# Reading a minibinder interface with an ArsR family transcriptional regulator

The target is a transcriptional regulator of the ArsR family.

Target sequence: MLETFQKELELYESNAELLKVLAHPVRLCIVKGLIERGPSNVSTMYTGLNMPQSTISQHLAKLKSAKIVSSERKGLEIYYKVENETIIQLVRVLLG

Starting binder sequence: QFNIKDFRRRYTRAQVREAADVAKDLFDPNAEKLITLELNKVLPNDDDEVSDFTVFKILRTIARLS

Co-folded model of the target and the binder:
């Protein structure tokens, strides 16, 4: 039971960090867009957000580090996606 | 479409409460009282509204305290 309690505590701490990272307008916009469109590359985000690619890449690094997004290579491009179901549902309630 | 302006709408107490209900798996199961207390501090009147950015800050505060 101690290990189960410790795992639950670690999950809550991880979820608090996840919410901290999402408390940013640009990162929230990226996440909503990925949920709506599915896996997308930086060129698609750059065009839609009208922001420098370096700025978008910095936000993606923060999202990836917090495990809100993941990336995968498809041919010559790298695509990002959101797979956290709680985040998907939360974004749909607030922004959908 | 990734449109930053579409993500800056305002949210009422009821909408933030709905988000907190969805997010309760991110909190300690005993967080219901904390949700009410924190919402009362930030949105003391039913007519008050917050941005999407502020909603996630509220939820983070609840998660940190739970």
């Amino acid at each position: 039971m101690l290990e189960t309690f410790q795992k639950e505590l670690e999950l809550y701490e991880s979820n608090a960090e996840l919410l901290k990272v999402l408390a940013h307008p640009v990162r929230l916009c990226i996440v909503k867009g990925l949920i709506e469109r599915g896996p997308s590359n930086v060129s698609t985000m750059y065009t839609g957000l009208n922001m420098p690619q370096s700025t978008i890449s910095q936000h993606l690094a923060k999202l990836k580090s917090a495990k809100i997004v993941s990336s995968e290579r498809k041919g010559l491009e790298i695509y990002y996606k959101v797979e956290n179901e709680t985040i998907i549902q939360l974004v749909r309630v607030l922004l959908g | 479409q990734f449109n930053i302006k579409d993500f800056r709408r305002r949210y009422t107490r009821a909408q933030v409460r709905e988000a907190a209900d969805v997010a309760k798996d991110l909190f300690d199961p005993n967080a219901e009282k904390l949700i009410t207390l924190e919402l009362n501090k930030v949105l003391p009147n039913d007519d008050d509204e917050v941005s999407d950015f502020t909603v996630f800050k509220i939820l983070r505060t609840i998660a940190r305290l739970s």

All structures and effects on binding described here are computed, not measured.

## Helix 3 and the contacts around target L19 and L94

Trial 1 sets R60L against the starting design, our first baseline, and the prediction is worse. R60, on binder helix 3, lies against target L19 and K20. Leucine might suit L19 but offers the charged end of K20 nothing. The variant cannot be placed reliably on the target, so that explanation stays tentative.

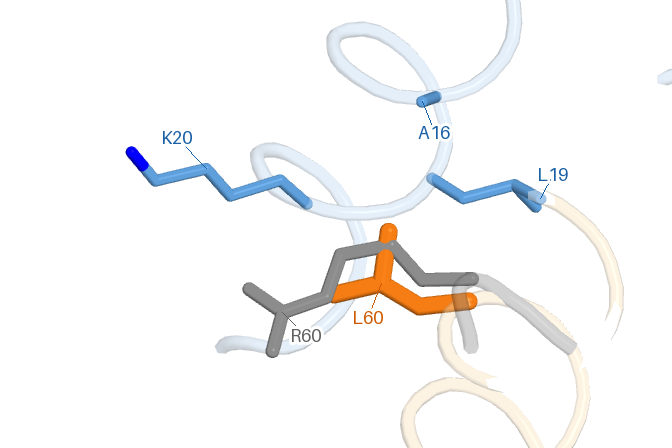
R60L beside target A16, L19 and K20, with the old side chain in gray, the new one in orange and target residues in blue. Here and below, any dashes link polar atoms that lie close in one sampled model; the description keeps to bonds found in a majority of the models.

Given R8V+Y11R+F56I in trial 2, the variant is expected to fall far short of the baseline. In the binder's N-terminal loop, R8 has no steady partner, while Y11 touches target L94 and hydrogen-bonds to its backbone. F56, on helix 3, sits among target L22, A23, L28, L90 and L94. No dependable pose emerges, and although losing the aromatic rings may matter, no single mutation can be blamed.

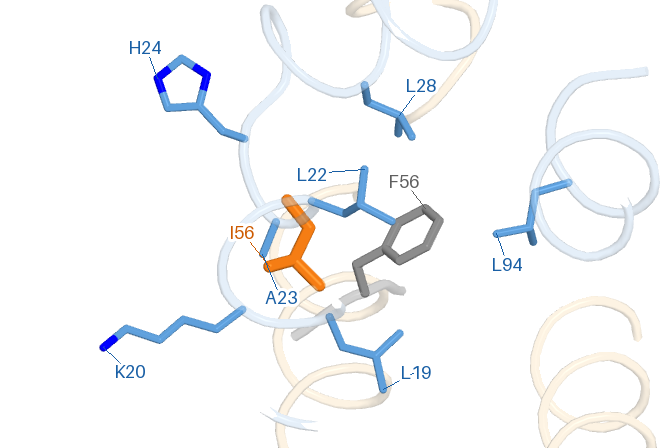
F56I laid onto the earlier pose, near target L22, A23, L28 and L94.

Trial 3 puts R9F in the binder, likely making it far poorer than the baseline. Loop residue R9 hydrogen-bonds to the backbone of target L94 and rests on L95. A phenylalanine side chain cannot donate such a bond, a plausible cause, though its own placement is uncertain.

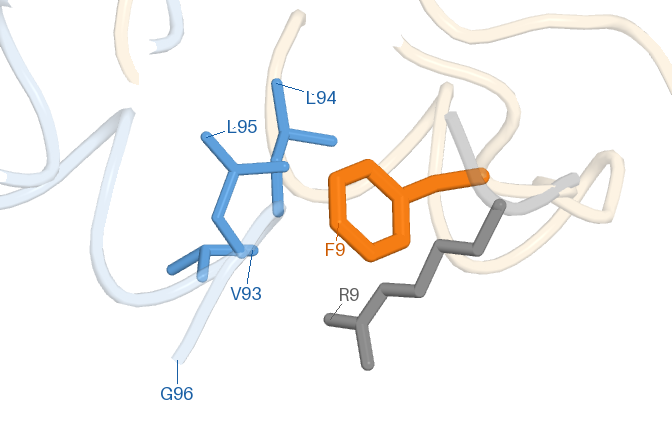
R9F laid onto the earlier pose, beside target V93, L94, L95 and G96.

With L26W in trial 4, binding is expected to decrease relative to the baseline. L26, on binder helix 1, fits against target N15, L19 and T86. Tryptophan may be too bulky there, but there is no trustworthy pose in which to check.

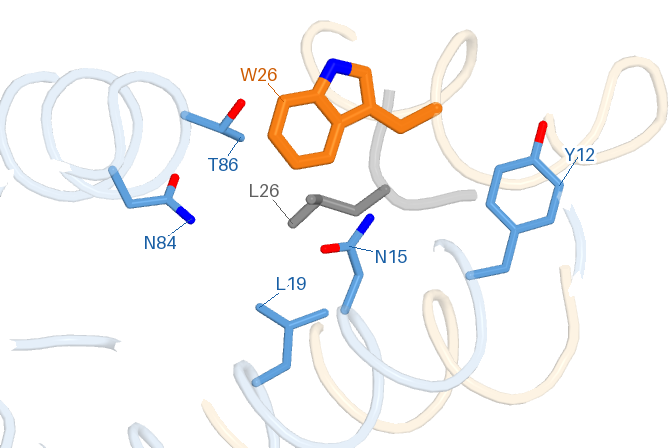
L26W laid onto the earlier pose, near target N15, L19 and T86.

## The aromatic contacts of the loop and helix 3

For trial 5, F2M+F7M+E18Q, the prediction is far worse than the baseline. Binder F2 nestles in a pocket lined by target residues including I30, G33, L34, M45 and L49. Binder F7 meets target L28, C29 and K32, and binder E18 meets target V93. Flexible methionines may replace flat rings poorly, but the new contacts are unresolved and the three effects cannot be separated.

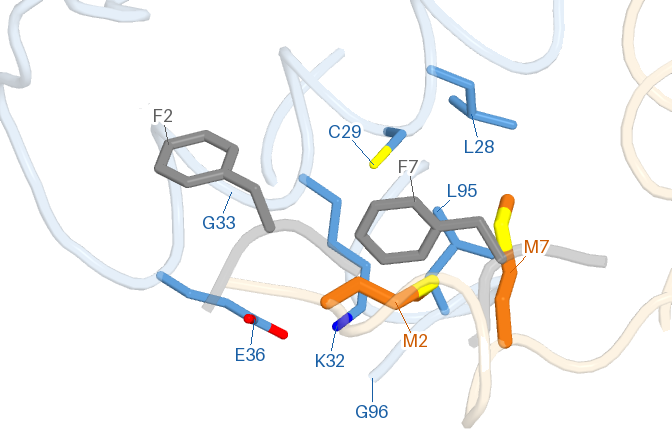
F2M+F7M laid onto the earlier pose, near target L28, C29, K32 and G33.

Given F2Q alone, trial 6 is expected to fall well below the baseline in binding. Besides filling its pocket, F2 shares a backbone-to-backbone hydrogen bond with target L49. Glutamine could in principle keep that bond, yet the variant finds no convincing placement, suggesting that the large nonpolar side chain is what counts.

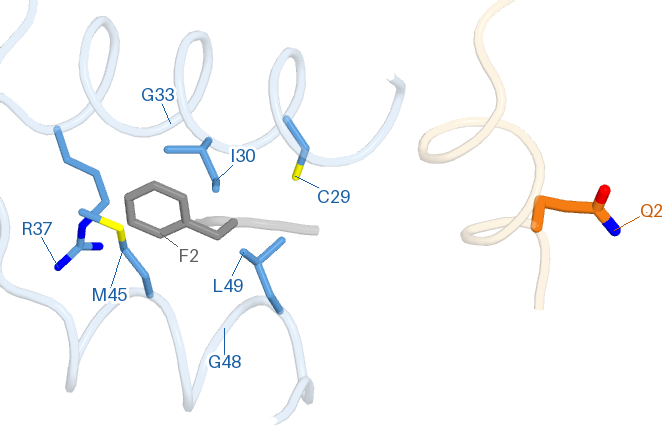
F2Q laid onto the earlier pose, among target I30, G33, M45 and L49.

Trial 7 introduces D28E+V55W+F56Y, likely giving a much poorer binder than the baseline. Binder D28 only grazes target Y12, whereas V55 and F56 both press on target L94. Extra bulk and a new hydroxyl could disturb this hydrophobic patch, but with combined mutations and no reliable pose, the cause remains open.

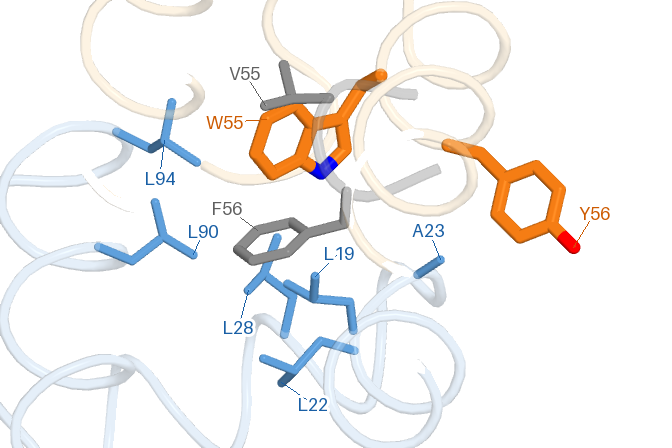
V55W+F56Y laid onto the earlier pose, near target L22, L28, L90 and L94.

## The edge along target Y12 and K20

Trial 8 compares D28G with the baseline, and the prediction is better. Aspartate and glycine alike only brush target Y12, so the contacts do not explain the gain. Glycine may let this binder loop turn more comfortably, or shedding the charge may help. D28G is carried forward.

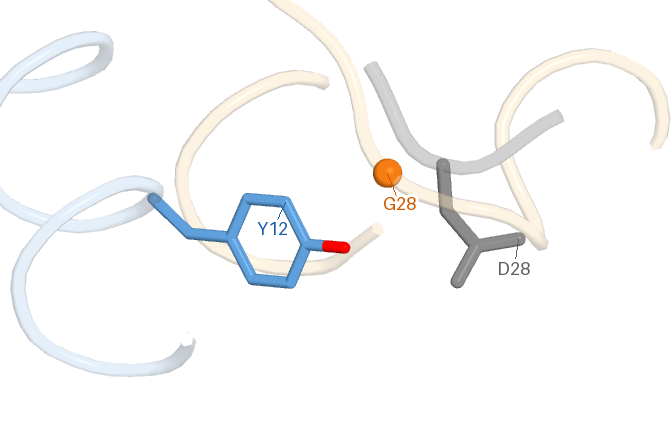
D28G beside target Y12.

Given R60E in trial 9, the variant is expected to surpass the baseline in binding. Both side chains lie against target L19 and K20, but arginine brings a positive charge close to that lysine. Glutamate keeps the packing and reverses the charge. Since neutral leucine fares worse than arginine, the benefit probably involves attraction as well as relief from repulsion. The baseline now carries D28G+R60E.

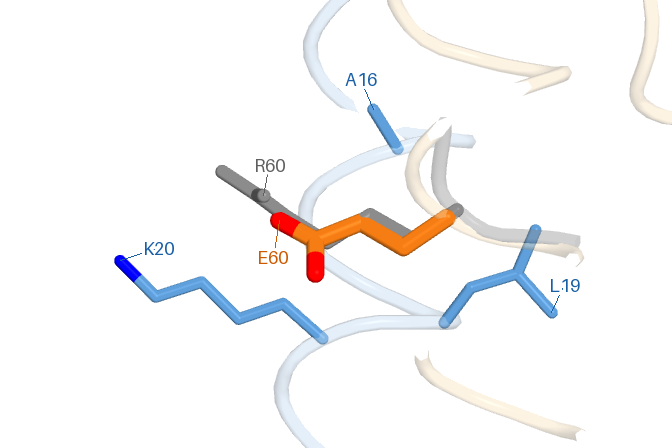
R60E beside target A16, L19 and K20.

## The patch around target L28 and the pocket by M45

With F56L in trial 10, binding is expected to drop sharply from the baseline. Leucine keeps target L28 but trades L22, A23, L90 and L94 for H24 and P25. Elsewhere, binder R9 loses its hydrogen bond to target L94, and binder A19 loses touch with the same residue. New contacts from binder V22 and F27 apparently do not compensate in this sequence.

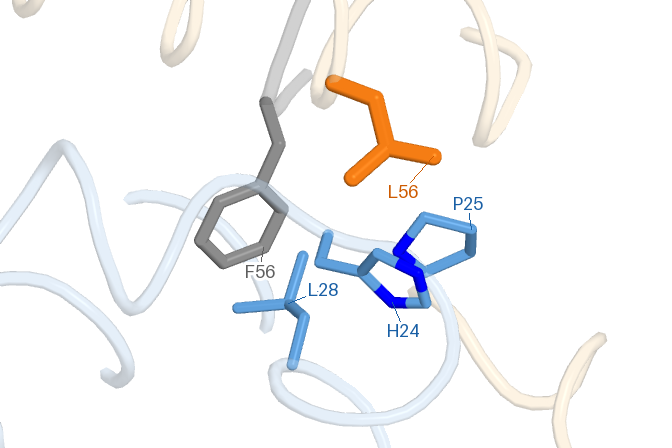
F56L near target H24, P25 and L28, with the old binder laid onto the new pose.

Trial 11 places F2M in the binder, likely leaving it far weaker than the baseline. F2 spans the target pocket from C29 and I30 to M45 and L49, while the methionine variant has no well-defined pose. Read alongside F2Q, this suggests that hydrophobicity is not enough and that a broad, rigid ring matters.

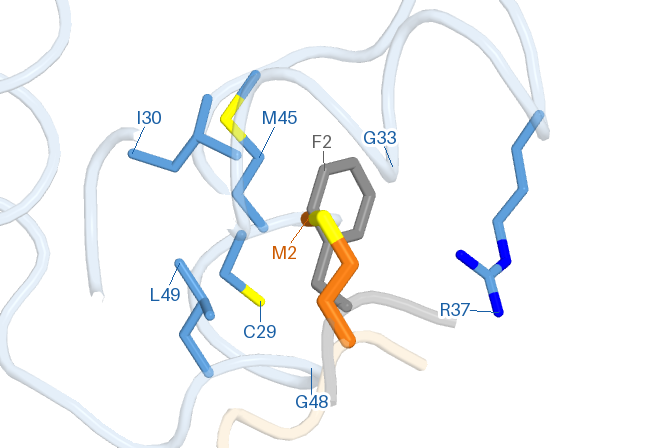
F2M among target I30, G33, M45 and L49.

When trial 12 combines F2Q+Y11T+F56V, binding is expected to fall steeply from the baseline. The binder gives up its ring in the pocket by target M45, its tyrosine bonded to target L94, and its ring against target L22 and L28. The replacements cannot be located with confidence. F2Q alone is already damaging, so we learn little about the other two.

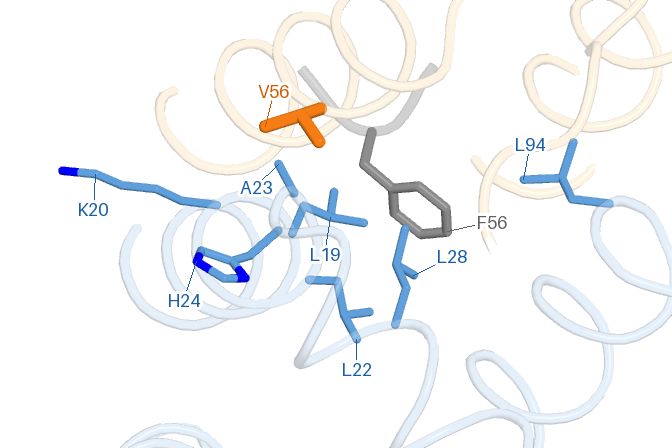
F56V laid onto the earlier pose, near target L22, A23, L28 and L94.

Trial 13 sets Q1E+F2W+A63I against the baseline, and the prediction is worse. Binder Q1 hardly reaches target E36 and R37, whereas E1 makes a backbone hydrogen bond with R37. W2 retains most of the pocket but loses target C29 and T44. I63 spreads from target A16 onto Y12, N15 and L19. Farther off, binder D52 gains a salt bridge to target K32, while binder L26 loses a backbone hydrogen bond to target N15.

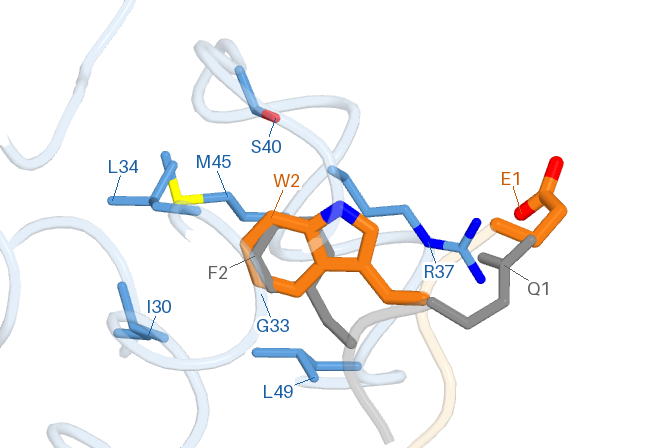
Q1E+F2W near target I30, L34, R37, M45 and L49.

## The target helix from Y12 to K20

Given A63I alone, trial 14 is expected to fall far short of the baseline. Alanine on binder helix 3 touches only target A16, and isoleucine adds N15 and L19. More contact need not mean a better fit, as the branched side chain may crowd the helices. The milder loss in trial 13 hints that Q1E, F2W or both partly offset this cost.

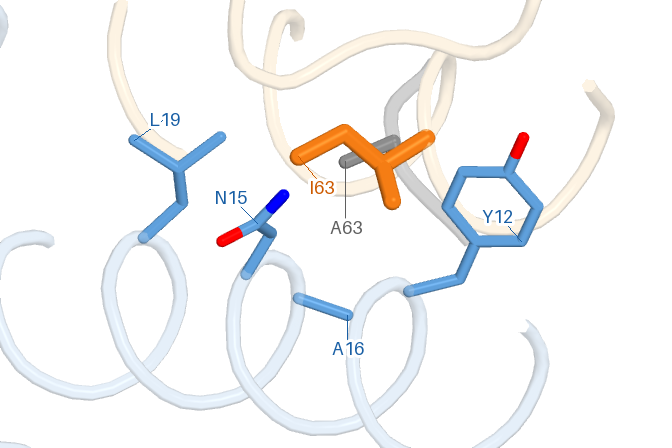
A63I beside target Y12, N15, A16 and L19.

Trial 15 makes E60Q, likely a far poorer binder than the baseline. Glutamine is nearly the shape of glutamate but uncharged, and it leaves target L19 and K20 to skim A23. The pose shifts, with binder L26 coming off target N15 and L19 and binder R9 losing its bond to target L94. This supports the inference that a negative charge near K20 helps position the binder.

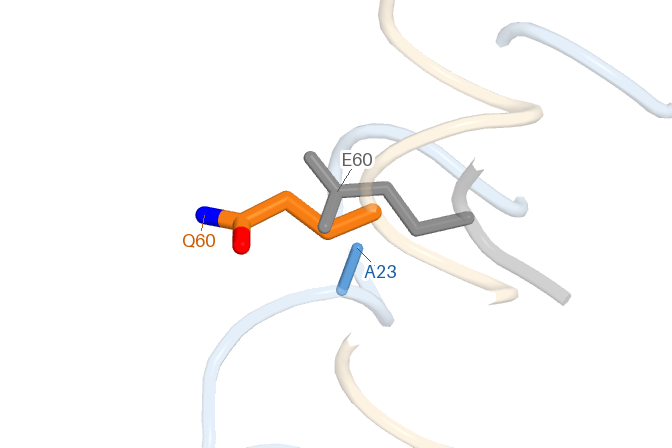
E60Q near target A23, with the old binder laid onto the new pose.

Once G28V is made in trial 16, binding is expected to decrease from the baseline. Valine settles against target Y12, which glycine scarcely reaches. Binder R64 gains a salt bridge to target E17 but also approaches the like-charged K20, and binder F56 loses target L90. Since glycine outperforms both aspartate and valine, backbone freedom may matter more here than side-chain contact.

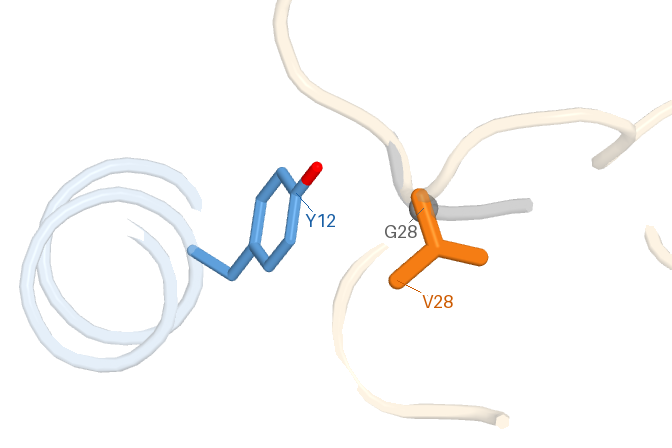
G28V beside target Y12.

## Helix 3 and the binder's N-terminus

For trial 17, N3H+D52V+F56L, the prediction is far better than the baseline. H3, like N3, only grazes target C29 and G48, now brushing L49 too. On helix 3, D52 holds a charge against target L28 and L95, whereas V52 offers a nonpolar surface to L28 and L94. L56 keeps target L22, A23 and L28 but gives up L90 and L94. Binder R9 adds a hydrogen bond to the backbone of target V93, and binder F53 reaches target L28, although binder K57 and E60 lose some packing.

Compare trial 10, where F56L alone is strongly unfavorable. The difference must involve N3H, D52V or both. Valine covering L94, which the smaller residue 56 no longer reaches, is an appealing explanation, but no variant isolates it. All three mutations join the baseline.

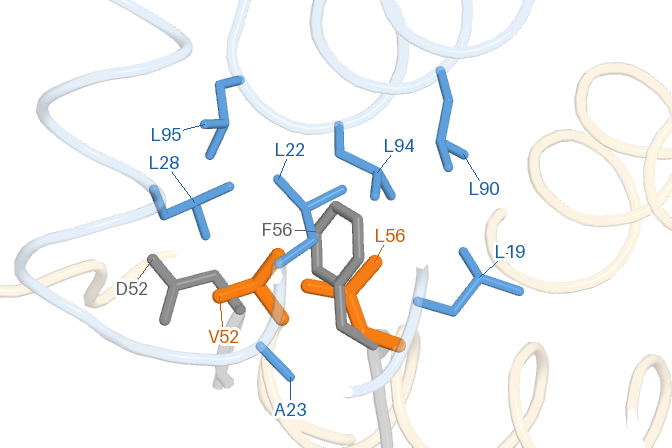
D52V+F56L near target L22, A23, L28, L94 and L95.

Given H3R in trial 18, the variant is expected to roughly equal the baseline. Either residue makes only glancing contact with target C29, G48 and L49, which may be why the exchange matters so little. H3 stays.

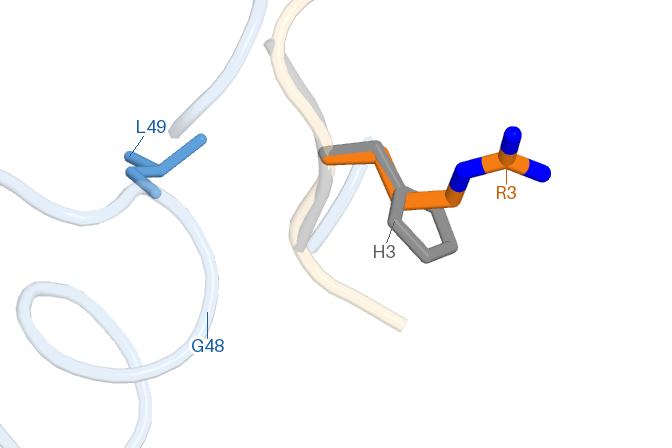
H3R beside target G48 and L49.

Trial 19 puts Q1R in the binder, likely leaving it on par with the baseline. Q1 lightly touches target G33, E36 and R37, and arginine brings a like charge near R37. A mobile chain end may accommodate that repulsion easily. Q1 stays.

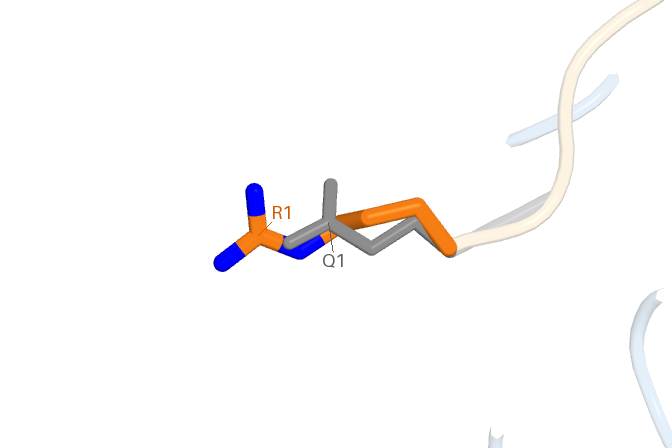
Q1R, with no target residue close enough to be drawn.

## The interface as a whole

The best design overall comes from trial 17. It carries N3H+D28G+D52V+F56L+R60E and is predicted to bind far better than the start.

Final binder sequence: QFHIKDFRRRYTRAQVREAADVAKDLFGPNAEKLITLELNKVLPNDDDEVSVFTVLKILETIARLS

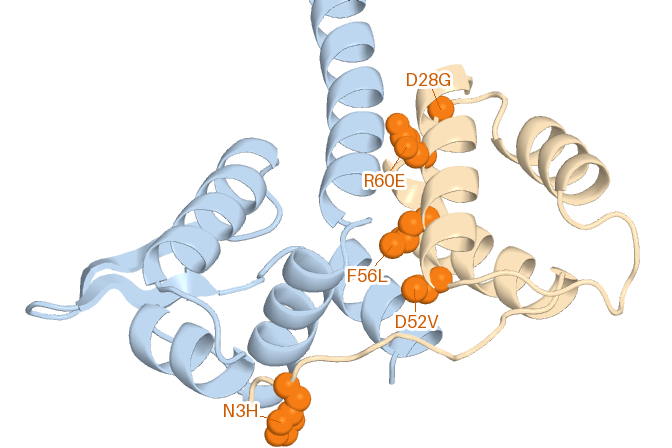
The final complex, with the target in pale blue, the binder in pale orange and the side chains that differ from the start as orange spheres.

The predictions favor a binder with an aromatic anchor at position 2, filling the target pocket around I30, L34, M45 and L49. They favor hydrogen-bond donors facing the target backbone at V93 and L94, supplied by binder R9 and Y11, though only R9 is tested alone. The preferred helical face is hydrophobic, with binder V52, F53, V55, L56 and L59 covering the target surface around L19, A23, L28 and L94, and binder V22 and L26 alongside. Leucine at 56 is favored only in the company of H3 and V52, so these positions are best judged together.

At the edges, the predictions favor a negative charge at binder position 60 near target K20, a small alanine at 63 against target A16, and glycine at loop position 28. Binder positions 1 and 3 each tolerate arginine. The changes to avoid, on these predictions, are glutamine or methionine at 2, phenylalanine at 9, neutral or positive residues at 60, and added bulk at 26, 28 or 63.